Q: A phenylalanine sits among leucines on a helical face of this target, a plasmid stabilization protein from Pseudomonadota. The binder is a nanobody, and both chains are numbered sequentially rather than by an antibody scheme.

Target: MTRIELAPAFVEDFDRILDHLARHEVENPGQRLGEIIAAVEILEQNPLIGRPVANSKRELVIGRRSHGYVALYRYVHEIDTVFVLAIRSRREAGYSERDSAG

Starting nanobody: EVQLVESGGGLVQPGGSLRLSCAASGSLSGVLFMAWYRQAPGKGRELVAGILGGDITSYADSVKGRFTISRDNAKNTLYLQMNSLRPEDTAVYYCAFIFEYPPDSGRYQYWGQGTLVTVSS

Computed backbone of the complex, before any changes:
């Protein structure tokens, strides 16, 4: 099973998301967090599932358009390890529905 | 109701070690995220380390390589092993458990009362 390493920048991003969900009293905040955690766990079995982007990185879209997230990661085949580099809401990432490939 | 009790804080010299414990009453079933936060005097609360899902660990840059988060499901206990402590690690440390669905009273987040760690000569 592929190893997951979480970069410090991801940890900062994740904490910011937790704070946002709490501060804005988002409905079902545990379920939103569950979607993020499940997506990161999918990379253990499917490290190539994300869309390739520049510099040997990949993006994984999480959740629905209006309140989804994008995780940036890199898979290093030689050590069978995914490095999760960042995560942002789709709004922070500059995504819009018209910019989406899907 | 879920209750969290921290222990293991204290006064330690720079370079020393401490192990924090957070004992939870009740089951860890349904927990998504277990974490240690800290708050230094005059500063905001910061995430120190967490366990996401089953066993994926995360660390703040300031503690990576020095702190290790772990858990013992049989004892419903979360640990933070803190090595190579520095004066800037001085803070009240809090544990937090976050559940996918509220386990009892309609809350999905549970926090301990905190344990003080002081790193000073």
């Amino acid at each position: 099973m592929t190893r997951i390493e979480l970069a410090p920048a991801f940890v900062e991003d994740f904490d910011r998301i937790l704070d946002h969900l709490a501060r804005h009293e988002v409905e079902n905040p545990g379920q939103r967090l569950g979607e993020i955690i499940a997506a990161v766990e999918i990379l253990e079995q499917n490290p190539l599932i994300g869309r390739p982007v520049a510099n040997s990185k990949r993006e994984l879209v999480i959740g629905r358009r209006s309140h989804g997230y994008v995780a940036l990661y890199r898979y290093v085949h030689e050590i069978d390890t995914v490095f999760v580099l960042a995560i942002r809401s789709r709004r922070e990432a500059g995504y819009s529905e018209r910019d989406s490939a899907g | 109701e879920v209750q969290l009790v921290e222990s293991g804080g204290g006064l330690v010299q720079p370079g020393g070690s401490l192990r924090l414990s957070c004992a939870a009453s009740g089951s860890l079933s349904g927990v998504l995220f277990m974490a240690w936060y800290r708050q230094a005097p005059g500063k905001g609360r910061e995430l120190v380390a967490g366990i996401l899902g089953g066993d994926i660990t995360s660390y703040a840059d300031s503690v990576k390589g020095r702190f290790t988060i772990s858990r013992d499901n049989a004892k419903n206990t979360l640990y933070l092993q803190m090595n190579s402590l520095r004066p800037e690690d001085t803070a009240v440390y809090y544990c937090a458990f976050i559940f996918e669905y509220p386990p009892d009273s309609g809350r999905y987040q549970y926090w301990g009362q905190g344990t003080l760690v002081t790193v000073s000569s």

How do they meet?

A: All structures and outcomes here are computed predictions of the interface, not measurements. That phenylalanine is the target's Phe14, which forms a hydrophobic patch with Leu6, Val11, Leu18, Leu33 and Ile37. The nanobody covers it with its three binding loops, the CDRs, and part of its framework. The target's acidic Asp15, Glu41 and Glu44 border the patch. Each mutant carries edits to the nanobody and is compared with the parent, the best design so far.

Q: What do Leu52→Phe in CDR2 and Glu100→Thr in CDR3 do?

A: The modelled interface deteriorates sharply. Phe52 keeps the leucine's contacts with the target's Leu6, Phe14 and Ile37 and adds Phe10. However, Thr100 only grazes the target's Gln31, where the glutamate packed, and the binder's Leu32 loses the target's Gly30. The shorter threonine may cost more than the ring gains, or the ring may be too bulky.

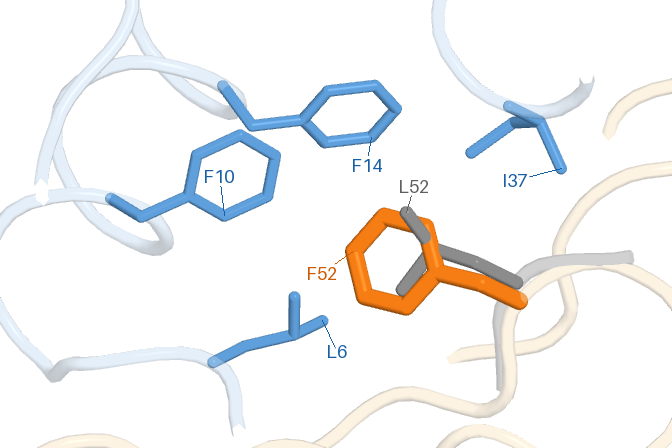
Leu52→Phe beside Leu6, Phe10, Phe14 and Ile37, with the old side chain gray, the new one orange and target residues blue. The close-ups each come from a single predicted structure, whose polar contacts are dashed; some don't hold up in repeat predictions, and the text doesn't count them.

Q: And Leu32→Ile in CDR1, with Gly53→Gln in CDR2?

A: This mutant is predicted to impair binding. Leu32 lies against the target's Gly30, Leu33, Gly34 and Ile37, whereas isoleucine misses both glycines, perhaps because it branches closer to the backbone. Gln53 adds little, and the binder's Leu52 loses the target's Phe14. A new backbone hydrogen bond from the binder's Glu100 to the target's Gln31 does not compensate.

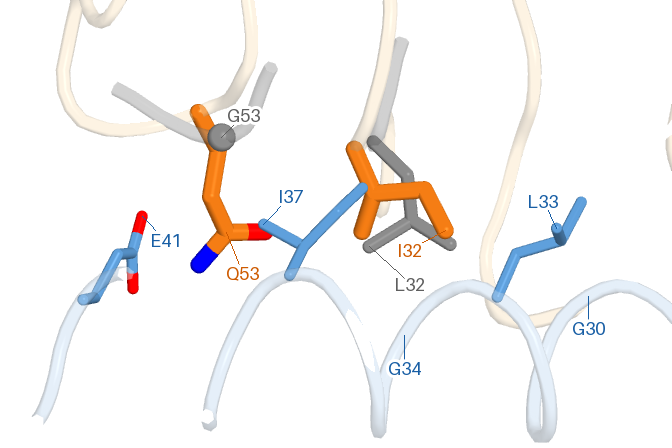
Leu32→Ile and Gly53→Gln near the target's Gly30, Leu33, Gly34, Ile37 and Glu41.

Q: What about Leu32→Val, Gly53→Ile and, in CDR3, Tyr108→Arg?

A: They are predicted to impair binding severely. The mutant cannot be placed reliably, so its contacts are unknown. Valine has less reach than leucine, and arginine removes the ring that rests on the target's Pro29 and Gly30; either could matter.

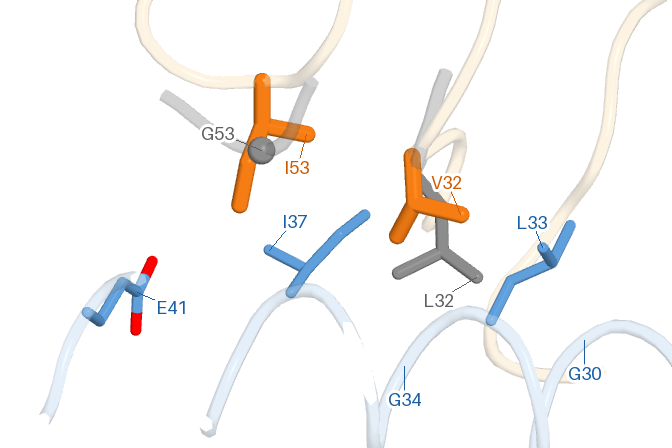
Leu32→Val and Gly53→Ile with the target's Gly30, Leu33, Gly34, Ile37 and Glu41.

Q: How do Leu52→Met and Gly53→Tyr fare?

A: The modelled interface deteriorates badly, leaving no trustworthy arrangement. Methionine is hydrophobic but more flexible than the leucine on the target's Phe14, and tyrosine puts a large ring where glycine skims the target's Ile37 and Glu41. Crowding is plausible but unconfirmed.

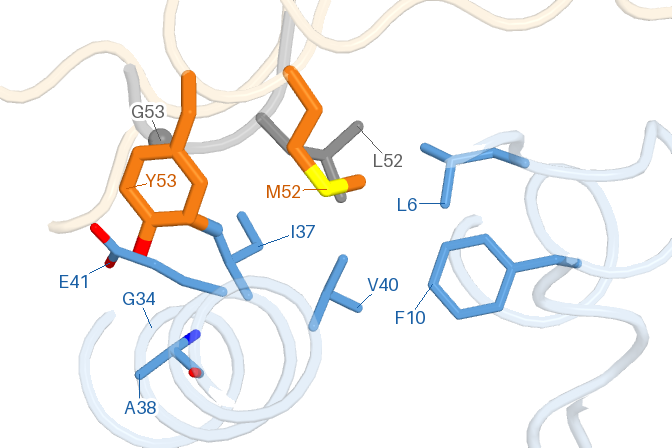
Leu52→Met and Gly53→Tyr amid target residues including Leu6, Phe10, Ile37 and Glu41.

Q: Suppose the edits are Leu32→Trp and, in CDR2, Ser58→Asp?

A: Predicted binding is greatly impaired, and the docking is uncertain. Tryptophan may be too large for leucine's place against the target helix. Aspartate, meanwhile, brings a charge to where serine touches the target's Leu6, and burying an unpaired charge is usually costly.

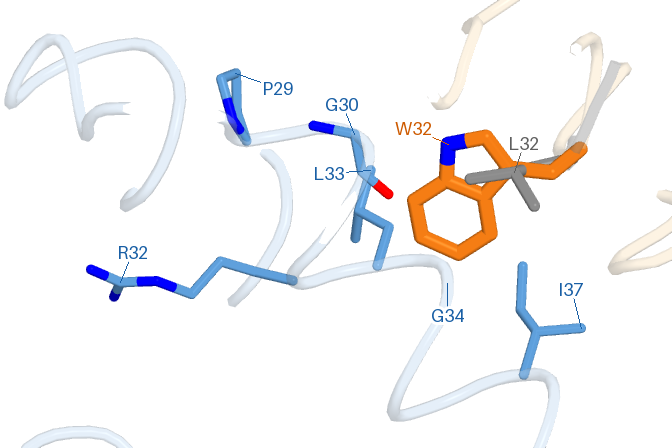
Leu32→Trp, laid onto the parent's pose, near the target's Gly30, Leu33, Gly34 and Ile37.

Q: What comes of Gly54→Leu in CDR2 with Phe99→Arg in CDR3?

A: The modelled interface deteriorates. The backbone of Gly54 hydrogen-bonds to the target's Glu41, and with leucine that bond is gone. Arg99, like the phenylalanine, hardly reaches the target. The binder's Leu32, Leu52 and Glu100 also lose packing, suggesting a wider shift. Glycine permits backbone angles that other residues resist, which this loop may need.

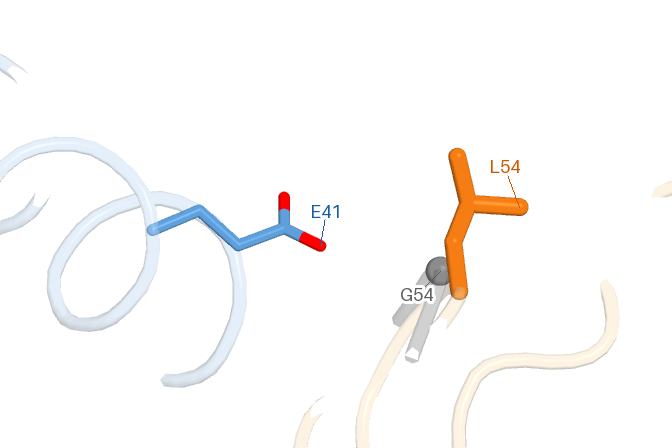
Gly54→Leu beside the target's Glu41.

Q: And Gly53→Leu, Ile56→Tyr and Glu100→Leu together?

A: A large deterioration of the modelled interface follows, with no dependable structure to inspect. In the parent, Ile56 of CDR2 fits against the target's Ile4, Leu6 and Glu41, a spot that may not suit a broad ring. Leucine at 100 also removes a polar group beside the target's Gln31.

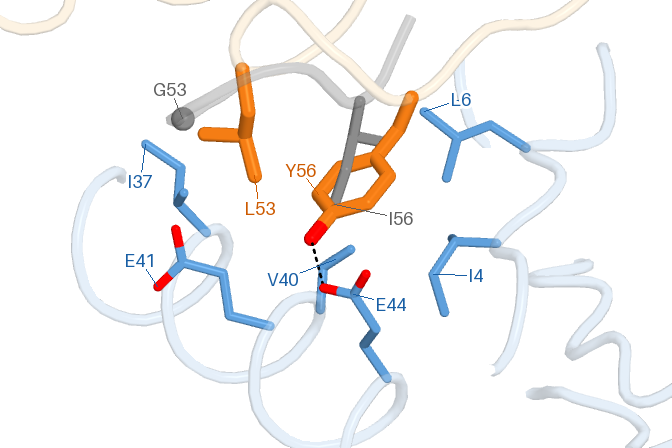
Ile56→Tyr and Gly53→Leu near the target's Ile4, Leu6, Ile37, Glu41 and Glu44.

Q: What happens with Phe33→Tyr in CDR1 and Arg107→His in CDR3?

A: The modelled interface improves, and this mutant becomes the parent. Tyr33 keeps an aromatic ring on the target's Phe14 and Leu18, while position 107 has no stable contact before or after. The changes lie elsewhere: the binder's Ile98 reaches the target's Leu33, Glu100 gains a backbone hydrogen bond to the target's Gln31, and Asp55 no longer sits near the like-charged target Glu44. Leu32 gives up the target's Gly30 and Ile37. A subtle reseating seems likely, but neither edit can be credited alone.

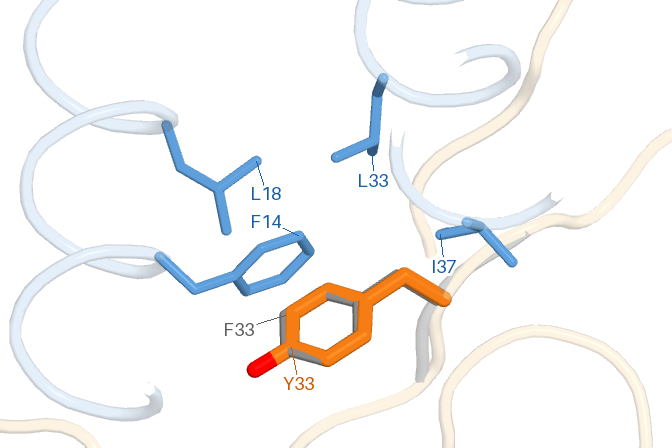
Phe33→Tyr with the target's Phe14, Leu18, Leu33 and Ile37.

Q: How about Gly54→Asp and Phe99→Tyr?

A: These are predicted to impair binding heavily, and no convincing complex emerges. Aspartate replaces the glycine whose backbone bonds to the target's Glu41, so it could both strain the loop and repel that acid. Phe99 only brushes the target's Gly30, leaving the tyrosine's role unclear.

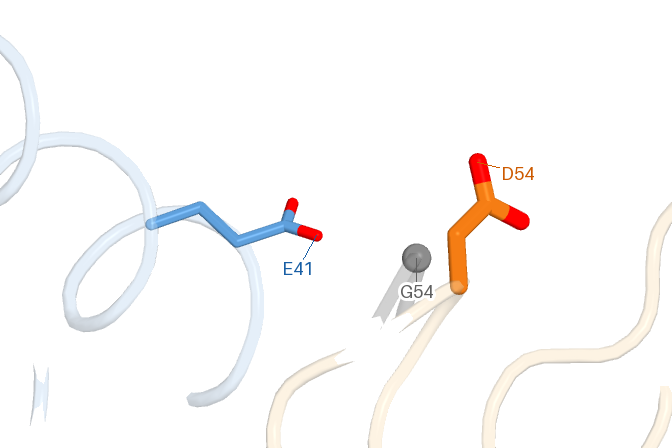
Gly54→Asp, laid onto the parent's pose, next to the target's Glu41.

Q: What do Gly53→Asn and Ser58→Leu do?

A: They are predicted to improve binding, and both carry forward. In the parent, Ser58 touches the target's Val11; leucine spans Leu6, Val11 and Phe14, although the binder's Leu52 lets go of Leu6. Asn53 remains as peripheral as the glycine. Fuller coverage of the hydrophobic patch is the likelier explanation, though the edits are not separated.

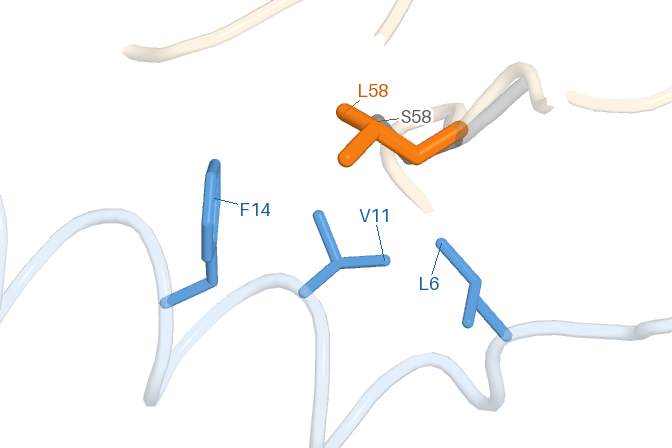
Ser58→Leu with the target's Leu6, Val11 and Phe14.

Q: And histidines, through Leu32→His and Tyr108→His?

A: The modelled interface deteriorates greatly, and the binding geometry is unresolved. In the parent, Leu32 rests on the target's Leu33 and Gly34, and Tyr108 on its Pro29 and Gly30. These largely nonpolar surfaces probably offer little to histidine's polar ring.

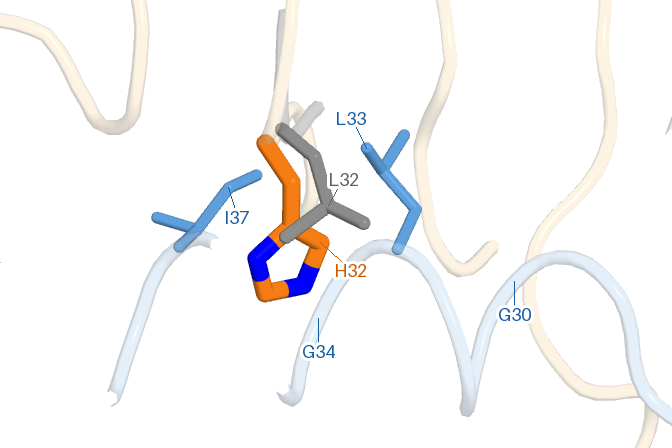
Leu32→His near the target's Gly30, Leu33, Gly34 and Ile37.

Q: What if Asn53→Gly restores the glycine, alongside Gly54→Asp?

A: Predicted binding is strongly impaired. The parent's residues 53 and 54 both lightly touch the target's Glu41; in the mutant neither does, and the binder's Glu100 loses its packing on the target's Gln31. Both mutants carrying Asp54 fare poorly, consistent with repulsion from Glu41 or a need for glycine here.

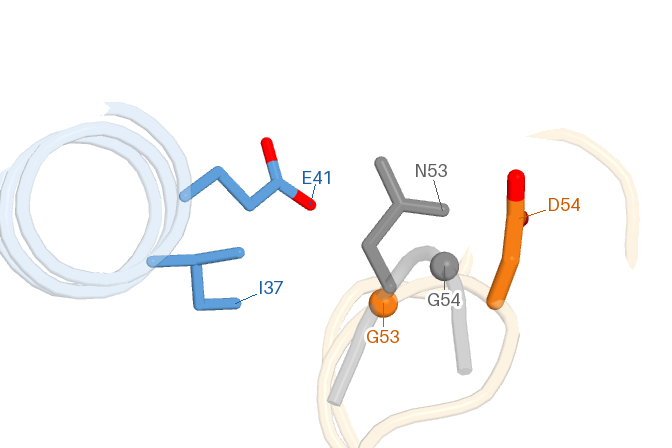
Asn53→Gly and Gly54→Asp with the target's Ile37 and Glu41.

Q: What follows from Tyr33→Arg, with Ile98→Asn and Tyr101→Leu in CDR3?

A: The modelled interface deteriorates steeply, with no reliable placement. Tyr33 and Ile98 together cover the target's Phe14, Leu18 and Leu33, so charged and polar replacements probably suit them poorly. The mutant also gives up the ring lying against the target's Gln31.

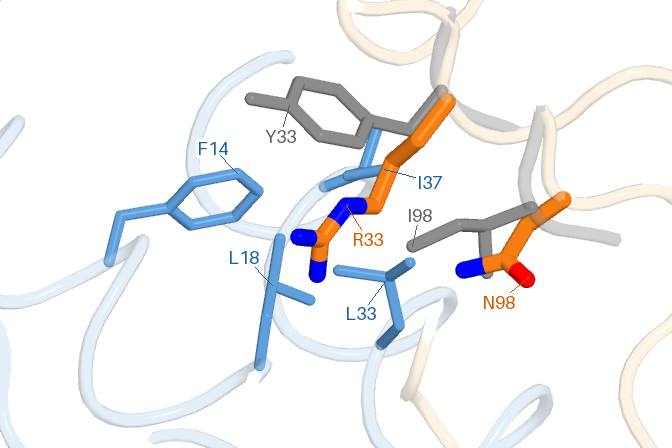
Tyr33→Arg and Ile98→Asn, laid onto the parent's pose, near the target's Phe14, Leu18, Leu33 and Ile37.

Q: And Tyr33→Pro, Gly54→Pro and Leu58→Arg?

A: This combination is predicted to impair binding drastically, and its orientation is uncertain. Proline restricts the backbone, cannot donate a backbone hydrogen bond and, at 33, takes an aromatic ring off the target's Phe14. Arginine puts a charge where leucine meets the target's Leu6 and Val11. Any of these could be responsible.

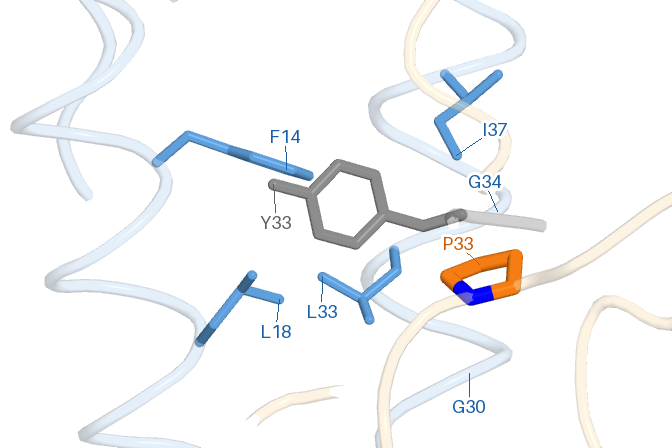
Tyr33→Pro amid target residues including Phe14, Leu18, Leu33 and Ile37.

Q: How do Asn53→Asp and Ile98→Val compare with the parent?

A: The modelled interface deteriorates by a wide margin, and new contacts cannot be read with confidence. Aspartate has nearly asparagine's shape but brings a negative charge toward the target's Glu41. Valine is one carbon smaller than isoleucine and may fall short of the target's Leu18 and Leu33.

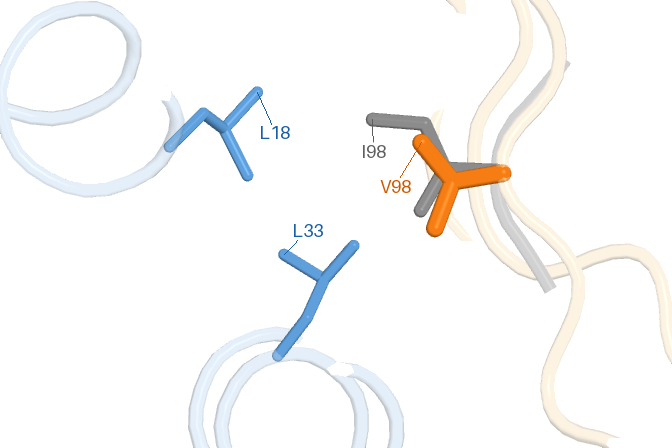
Ile98→Val, laid onto the parent's pose, with the target's Leu18 and Leu33.

Q: What about Leu28→Ile in CDR1, Asp55→Arg in CDR2 and Ile98→Leu?

A: The modelled interface improves, making this the new parent. Asp55 has no lasting contact, whereas arginine forms salt bridges with the target's Glu41 and Glu44. The binder's Asn53 now also packs against Glu41 and hydrogen-bonds to it. Leu98 keeps the target's Leu18 and Leu33, and residue 28 still makes no consistent contact. Charge pairing is the most apparent explanation, though the other edits may contribute.

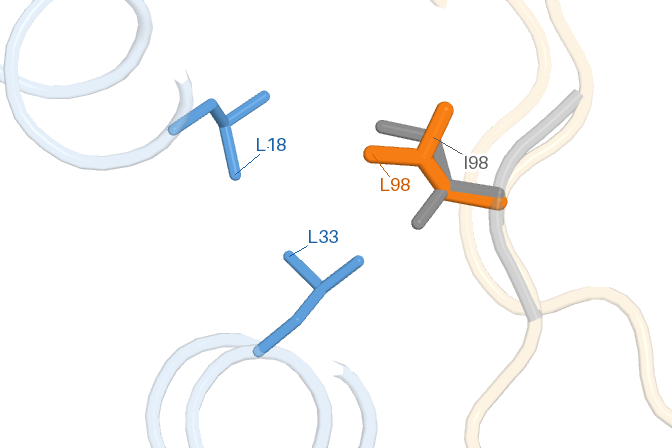
Ile98→Leu beside the target's Leu18 and Leu33.

Q: What do Leu58→Ile and Glu100→Leu bring?

A: They are predicted to impair binding substantially, with no credible docked structure. Isoleucine's earlier branch may fit the target's Leu6, Val11 and Phe14 less well. Glu100, which lies against the target's Gly30 and Gln31, is also replaced, so branching cannot take the blame alone.

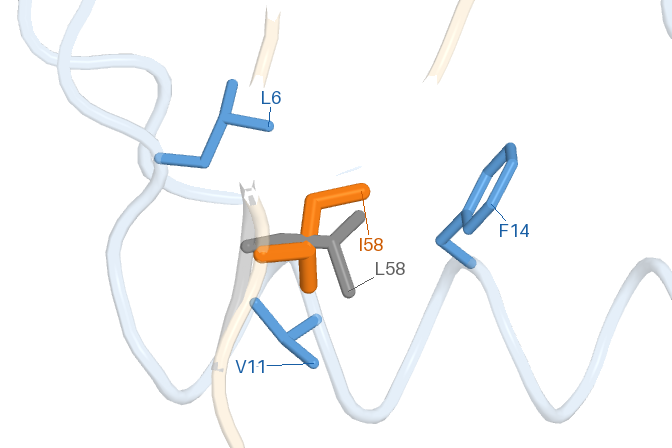
Leu58→Ile, laid onto the parent's pose, near the target's Leu6, Val11 and Phe14.

Q: And Ile56→Gly, Glu100→Lys and Tyr101→Lys?

A: The modelled interface deteriorates severely, and the complex is poorly defined. Glycine removes the side chain covering the target's Ile4 and Leu6. The lysines replace both residues resting on the target's Gln31 and put positive charges side by side, which may unsettle CDR3.

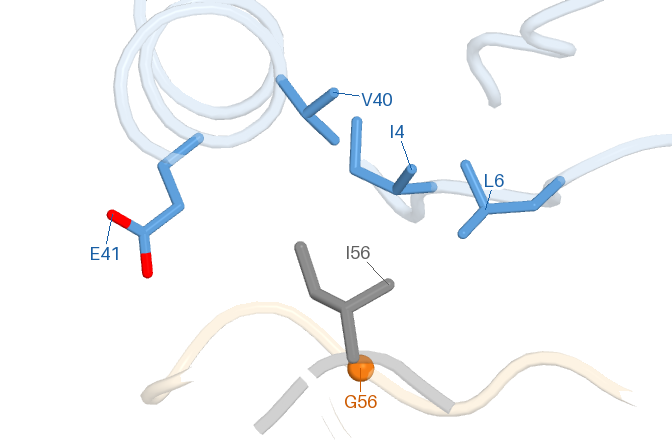
Ile56→Gly with the target's Ile4, Leu6, Val40 and Glu41.

Q: Which design comes out best overall?

A: The one carrying Leu28→Ile, Phe33→Tyr, Gly53→Asn, Asp55→Arg, Ser58→Leu, Ile98→Leu and Arg107→His. Its interface is confidently modelled, and it is predicted to improve binding greatly over the start.

Final nanobody: EVQLVESGGGLVQPGGSLRLSCAASGSISGVLYMAWYRQAPGKGRELVAGILNGRITLYADSVKGRFTISRDNAKNTLYLQMNSLRPEDTAVYYCAFLFEYPPDSGHYQYWGQGTLVTVSS

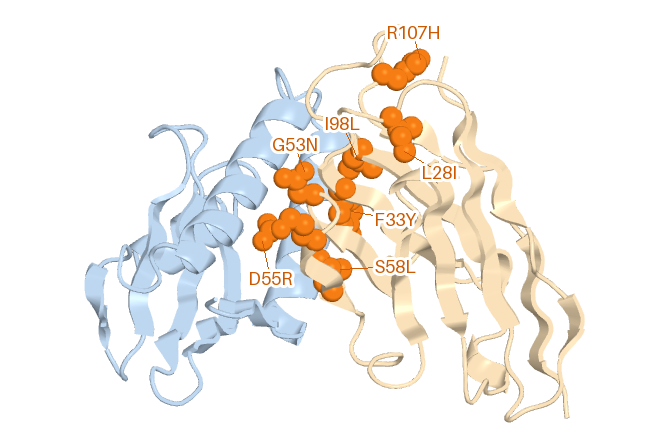
The whole final complex, with the target pale blue, the binder pale orange and side chains that differ from the start as orange spheres.

Q: So what does this target want from a binder?

A: The predictions favor close hydrophobic coverage around the target's Phe14: an aromatic ring at binder position 33, leucines at 32, 52, 58 and 98, and isoleucine at 56. At the acidic edge, they favor arginine at 55 to pair with the target's Glu41 and Glu44, a neutral hydrogen-bonding asparagine at 53, and glycine at 54.

The best design also keeps Glu100, Tyr101 and Tyr108 over the target's Pro29 to Gly30 and Gln31. In its framework, Tyr37 hydrogen-bonds to the target's Asp15, Leu47 lies against that same residue, and Asp61 meets the target's Pro8, though these framework positions are never varied.

Because every mutant combines edits, preferences at single positions remain inferences. With that caution, the predictions favor avoiding acids near the target's Glu41, charges on the hydrophobic patch, bulky residues at binder positions 53 and 54, and shorter side chains where the binder already packs closely.